User: Which surface of this sulfurtransferase from Litorivicinus lipolyticus does the 92-residue minibinder cover?

Target: MKKIKHLTAALLAVTFATATLAEGPMIKRGVASVTVELGDKTCVIERNATAGNQVHEAYNKTGQGMPQPMIVSAGIDTLGELEFIDYMEQASVDSSILVVDTRTENWHEDLHIPCTTNVSFKNFADIKDDALFYLTEVFGVEENDDGSLNFDNAKTIVGYCNGYWCGQTPAMFKRAKYSMVALGYPVEKLKYYRGGMQAWTSLGLTVEGALTK

Starting binder: MDKPFEEMTLEEKIELNKEQLKKRVKDQLKIRKGKPSEDDAIDIIYNLVFFGDNTEEEKKKIKKDLVEAAFNMEAFKEEKLRKTLERIKNAP

Folding the sequences together gives this model.
Amino acid sequence: MKKIKHLTAALLAVTFATATLAEGPMIKRGVASVTVELGDKTCVIERNATAGNQVHEAYNKTGQGMPQPMIVSAGIDTLGELEFIDYMEQASVDSSILVVDTRTENWHEDLHIPCTTNVSFKNFADIKDDALFYLTEVFGVEENDDGSLNFDNAKTIVGYCNGYWCGQTPAMFKRAKYSMVALGYPVEKLKYYRGGMQAWTSLGLTVEGALTK
Amino acid sequence: MDKPFEEMTLEEKIELNKEQLKKRVKDQLKIRKGKPSEDDAIDIIYNLVFFGDNTEEEKKKIKKDLVEAAFNMEAFKEEKLRKTLERIKNAP
Repeated sequence: MKKIKHLTAALLAVTFATATLAEGPMIKRGVASVTVELGDKTCVIERNATAGNQVHEAYNKTGQGMPQPMIVSAGIDTLGELEFIDYMEQASVDSSILVVDTRTENWHEDLHIPCTTNVSFKNFADIKDDALFYLTEVFGVEENDDGSLNFDNAKTIVGYCNGYWCGQTPAMFKRAKYSMVALGYPVEKLKYYRGGMQAWTSLGLTVEGALTK
Repeated sequence: MDKPFEEMTLEEKIELNKEQLKKRVKDQLKIRKGKPSEDDAIDIIYNLVFFGDNTEEEKKKIKKDLVEAAFNMEAFKEEKLRKTLERIKNAP
């Protein structure tokens, strides 16, 4: 009994040390991590607590794209990191919310926000039928008998790209020829995480992809 | 040219976009370890074309001139990338 208690105490001491090591930077007061369940994946979002850590090399230089306006279009909400994470939590229990990496597939493959769905802005650039496919098959837009679109059940789309120097989310939402707004998507169902991968990685928030290894 | 993009003439916008094209290609190739993909061409060209509240006619002209500038760059000499640039140029 006493030898088993000493072994049990050693395991508890390891457990306490692990809990103490979780006291690095937090997402917000009292919250070290958030668990989300998106698209049959479970992901843990936390901040890198390693002393002397560096921003990932893909995002540790000044951006070379042109700065995007704070507002993409009137009625489209612009989000910071906390609001974006809150939408990830909402999407975990509400299938009418979809969190989208709007970048080309190579960016997503390399490094992305965990559990996010990749729908490239390029699908809205040139070919109307490509845009319509994603509206109806992924975003929950319905086609009426006369060929018009019904947005009543359209998902709320929370979109991001590389950061405030990245035009891919603004293009998909507004500026592309067959953008979501151009096709009639309700602006109140579009949410723009302007900070994107740049802001996300600058805070040491969890990432996935080939470049994490 | 230090004026806001929206105050530029179309010619000034095109020259700015050509300067940004060179910078964007250089930086993106570092991320790609010097081997661009079709996605890189699409990403670079359309990020520049879709910047600002340009008219459809302005976007078409900017796109054409950016693709022509990209044809002259070493980064896009591979035949598959040149075909991608032609598709972008000729898209409606």

Advisor: It covers a patch of helices and loops. The target offers nonpolar surface at M66, W107, F121 and A125, polar groups at N106 and Q168, and charges at D110, K122, D126 and R175. The binder meets these mainly with its first two helices. All structures and outcomes here are computed predictions, not laboratory measurements.

User: What happens with K to E at binder position 30 and F to Y at 51?

Advisor: Computed binding goes up, and this candidate becomes the working design. In helix 1, K30 has no stable partner, whereas E30 forms a salt bridge with target K61. Loop residue Y51 keeps the ring against target M66 and adds a hydrogen bond to the P67 backbone. Either mutation could supply the gain.

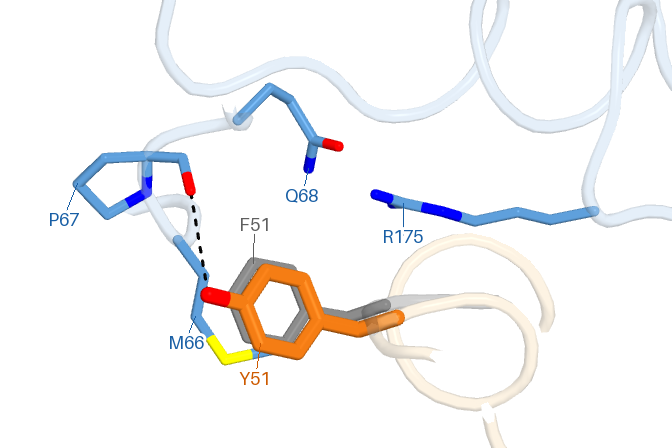
F to Y at position 51, with the old side chain gray, the new one orange, and target M66, P67, Q68 and R175 blue. In every panel, a dashed line is a polar contact in that particular model; the description keeps to bonds found in a majority of the models.

User: And R to F at 32 with D to T at 40?

Advisor: The pair is predicted to be severely damaging. In the working design, R32 pairs with target D110, and both R32 and helix 2 residue D40 hydrogen-bond to target N106. The candidate cannot be placed reliably, so loss of these polar links is only a plausible cause.

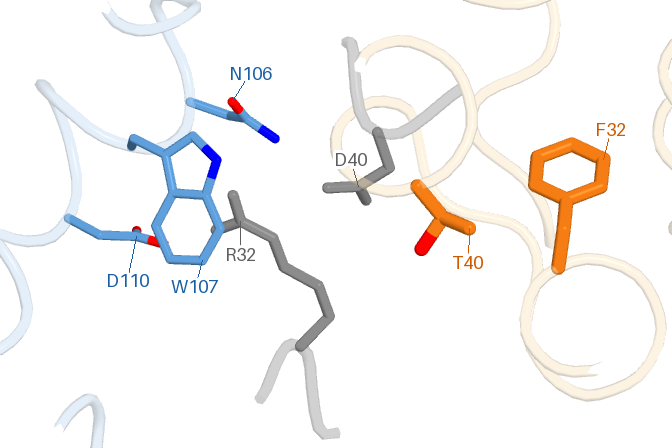
R to F at 32 and D to T at 40, overlaid on the earlier pose beside target N106, W107 and D110.

User: What about R to N at 32 and N to Q at 47?

Advisor: This is a much poorer predicted binder. The short, neutral N32 loses arginine's contacts with target N106, W107 and D110, and binder I31 leaves W107. In helix 2, Q47 retains the hydrogen bond to the target's G167 backbone, which suggests, without proving, that position 32 is the trouble.

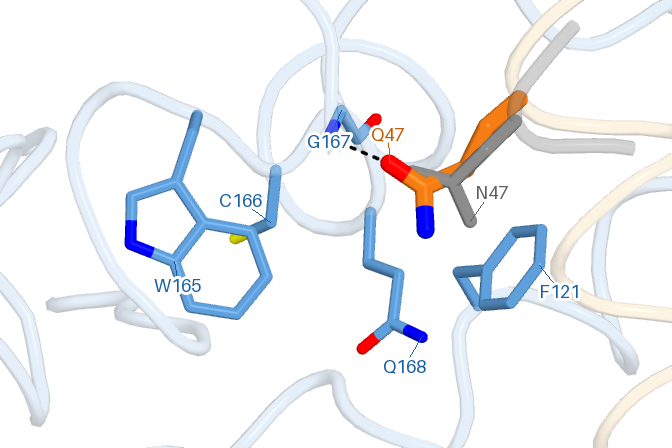
N to Q at 47, near target C166, G167 and Q168.

User: How do S to K at 37 and D to E at 40 fare?

Advisor: The calculation strongly disfavors them. Binder S37, in a loop, and D40 both hydrogen-bond to target N106. Longer side chains may not fit there, but there is no dependable pose to confirm it.

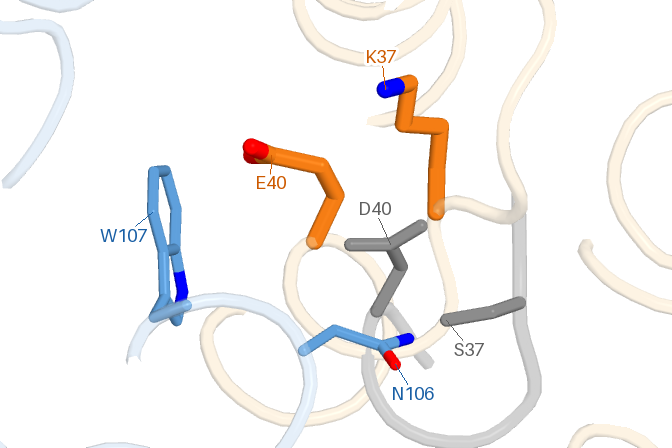
S to K at 37 and D to E at 40, near target N106 and W107.

User: What of D to E at 27 and E to I at 30?

Advisor: Computed binding goes down. In helix 1, E27 keeps aspartate's contact with target Q64, adds a hydrogen bond to its backbone and reaches G63. Nonpolar I30, however, gives up the salt bridge to target K61, which may outweigh those additions.

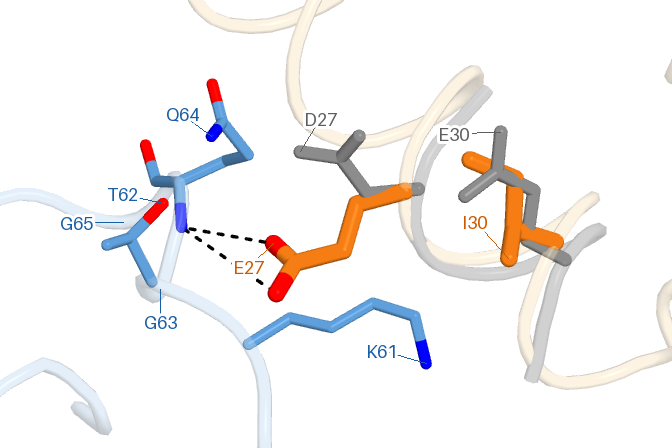
D to E at 27 and E to I at 30, near target K61, G63 and Q64.

User: And D to E at 40 with L to M at 48?

Advisor: Computed binding falls sharply, leaving no trustworthy pose. L48 in helix 2 has no regular target contact, while D40 bonds to target N106. Glutamate keeps the charge, so length may matter at 40, although M48 could also disturb the binder's fold.

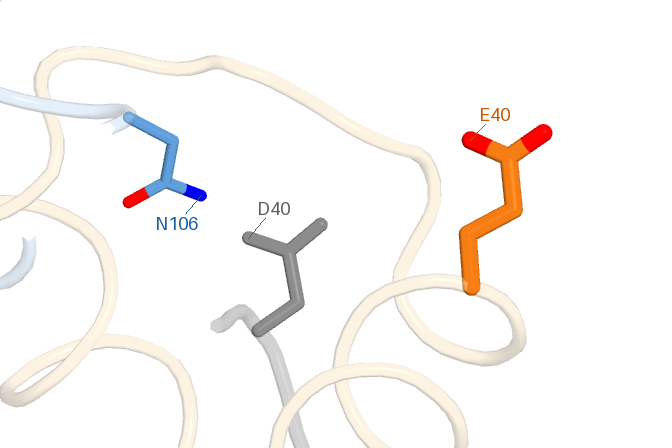
D to E at 40, overlaid on the earlier pose beside target N106.

User: What follows from I to L at 31 and N to K at 72?

Advisor: These are predicted to be advantageous, and both enter the working design. L31 still rests on target W107 and also reaches A58, while binder D39 gains a hydrogen bond to the target's E105 backbone. Position 72, in helix 3, has no lasting contact before or after. Leucine's shape may fit better, though its effect is not isolated.

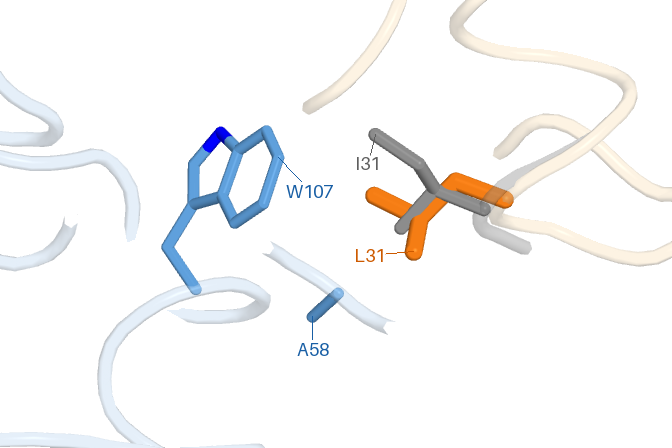
I to L at 31, with target A58 and W107.

User: How about N to L at 17 and F to M at 71?

Advisor: The calculation favors this candidate, making it the working design. In helix 1, N17 only grazes target M66, whereas L17 settles against it, a sensible nonpolar match. Position 71 stays off the interface. Binder G52 and D53 also gain a backbone hydrogen bond and a salt bridge, respectively, with target R175, so the benefit may have several sources.

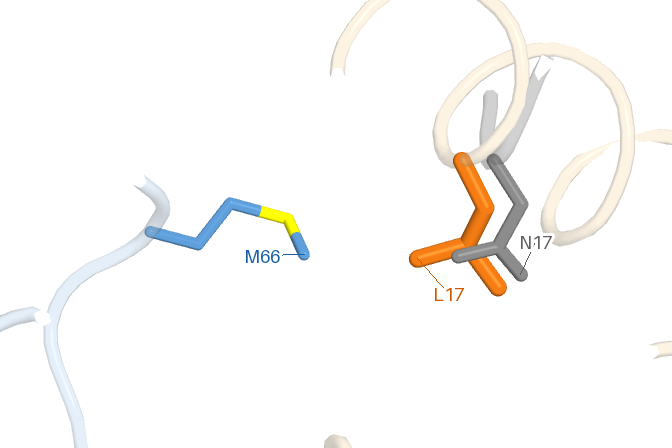
N to L at 17, with target M66.

User: And Q to I at 20 with F to W at 50?

Advisor: They are predicted to be tolerated, but are not kept. I20 adds target G65 to glutamine's M66 contact, and W50 covers the same patch as F50, including target F121, A125 and A171. New helix 1 contacts near target Q64 may be offset by lost polar links to R175.

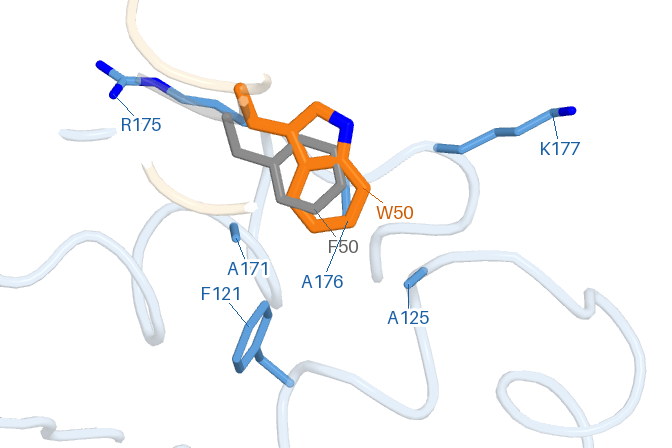
F to W at 50, among target F121, A125, A171, R175 and A176.

User: What about Q to F at 20 and Y to I at 51?

Advisor: Computed binding is about level, so the working design stands. F20 touches target G65 and M66. I51 stays against target M66 and Q68, trading tyrosine's bond to P67 for bonds from its own backbone to Q68 and R175. A ring at 51 seems dispensable in this pairing.

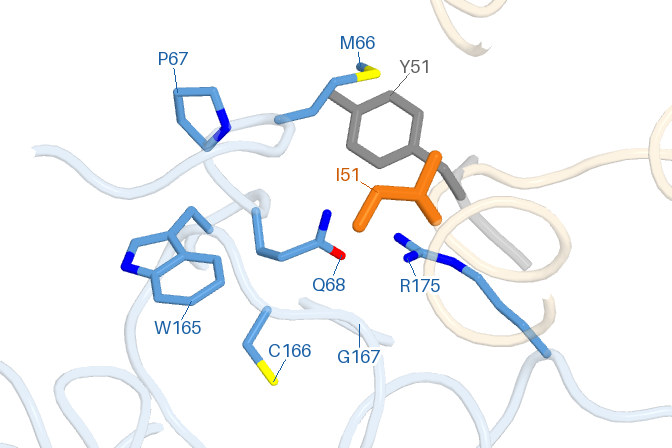
Y to I at 51, near target M66, P67, Q68 and R175.

User: How do D to L at 39 and A to H at 91 compare?

Advisor: They give a far poorer predicted binder. D39 in helix 2 touches target T104, bonds to the N106 backbone and pairs with K122, and leucine loses all of this. In the binder's tail, H91 keeps alanine's contact with target D126 and adds I127, so position 39 is the likelier cause.

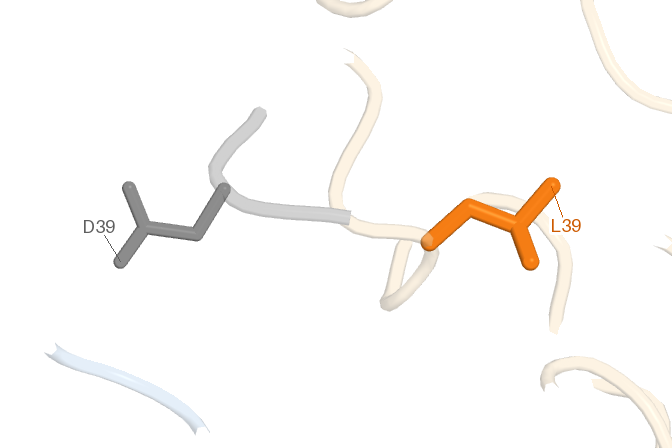
D to L at 39, with the old binder overlaid on the new pose and no target residue close enough to draw.

User: And K to G at 35 with I to E at 42?

Advisor: The calculation heavily disfavors them. E42 in helix 2 lies against target K122, as isoleucine does, and even adds a salt bridge, while loop position 35 has no persistent contact either way. The contacts do not explain the drop.

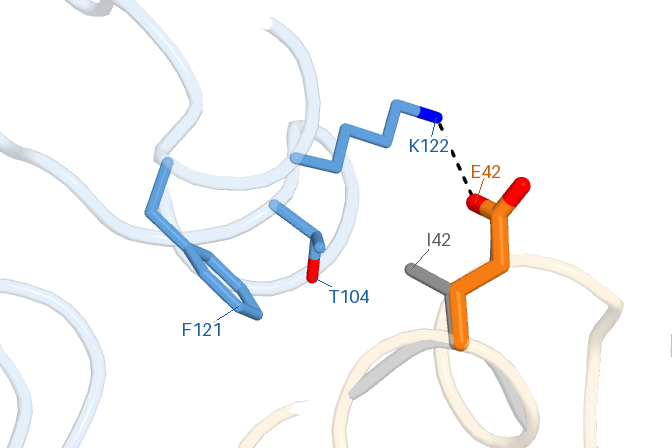
I to E at 42, near target T104, F121 and K122.

User: What happens with D to M at 43 and P to V at 92?

Advisor: Computed binding hardly moves, and neither is kept. M43 in helix 2 replaces a hydrogen bond to target W107 with packing against W107 and Q168. That perhaps compensates for binder N47 losing target G167 and F50 losing target F121. Terminal V92 preserves the backbone bond to target K177.

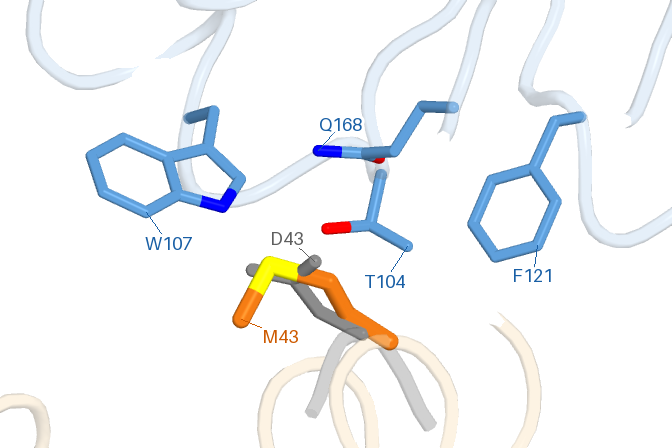
D to M at 43, near target T104, W107, F121 and Q168.

User: What of S to H at 37 and A to K at 91?

Advisor: This pair is predicted to be damaging. H37 touches target N106 more fully than serine, and K91 gains a salt bridge to target D126. But binder D39 loses N106 and binder K63 loses D126, so the new residues may simply displace existing partners.

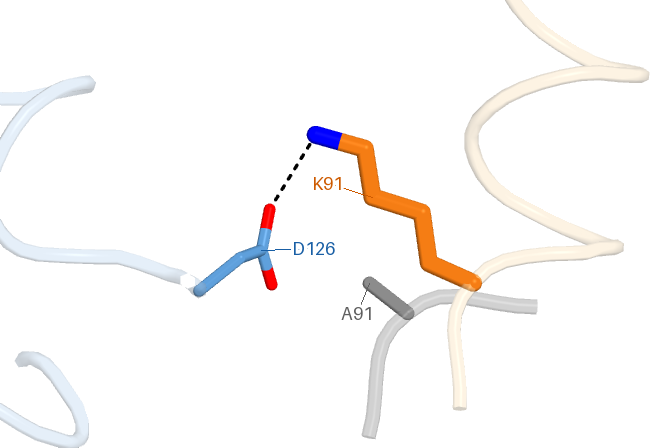
A to K at 91, with target D126.

User: And D to I at 43 with Y to S at 46?

Advisor: Computed binding drops steeply, and the candidate's placement is uncertain. Y46 in helix 2 lies on target F121 and A125 and hydrogen-bonds to D126, a span serine is probably too small to cover. Isoleucine at 43 cannot make aspartate's bond to target W107, though neither can the tolerated methionine.

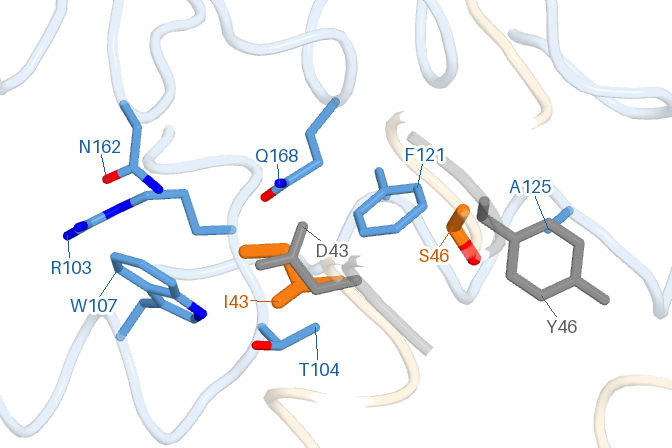
D to I at 43 and Y to S at 46, near target W107, F121, A125 and Q168.

User: How about L to Y at 16 and D to N at 43?

Advisor: The result is a much poorer predicted binder. Y16 in helix 1 touches target M66 as leucine does, while N43 bonds to target T104 and Q168 instead of W107. Binder E30, N47 and Y51 lose their links to target K61, G167 and P67. Either mutation might be shifting the interface.

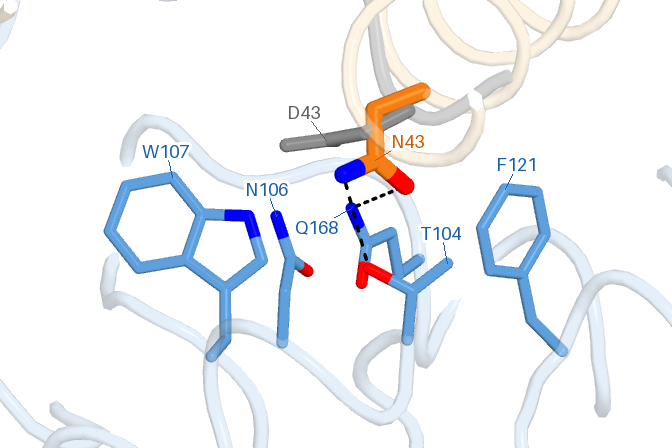
D to N at 43, near target T104, W107 and Q168.

User: Which design comes out best, and what does this target want?

Advisor: The best is a far better predicted binder than the start. It carries N to L at 17, K to E at 30, I to L at 31, F to Y at 51, F to M at 71 and N to K at 72.

Its sequence: MDKPFEEMTLEEKIELLKEQLKKRVKDQLELRKGKPSEDDAIDIIYNLVFYGDNTEEEKKKIKKDLVEAAMKMEAFKEEKLRKTLERIKNAP

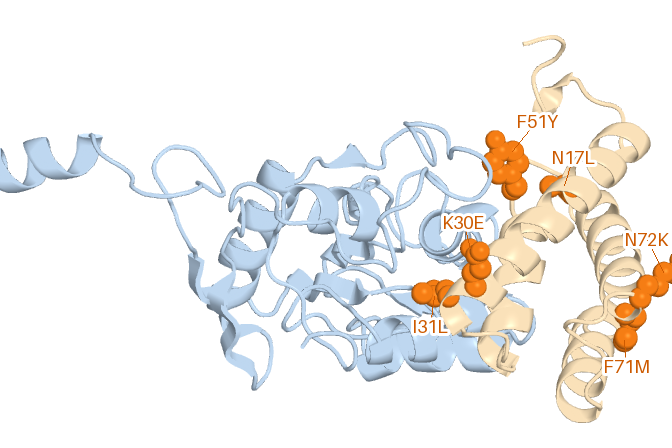
The final complex, with the target pale blue, the binder pale orange and the changed side chains as orange spheres.

Because the mutations come in pairs, individual roles are inferred. In helix 1, the predictions favor leucines at 17 and 31 against target M66 and W107, an acid at 30 facing K61, and arginine at 32 facing D110. In helix 2, they favor aspartates at 39 and 40 by target K122 and N106, isoleucine at 42, and aromatic rings at 46 and 50 over target F121 and A125. Binder positions 20 and 51 accept several side chains that reach target M66, and 43 accepts aspartate or methionine.

The predictions disfavor candidates that replace binder E30, R32, D39 or D40, shrink Y46, put an acid at 42, or combine tyrosine at 16 with asparagine at 43. They also argue against adding a contact at the expense of an existing one.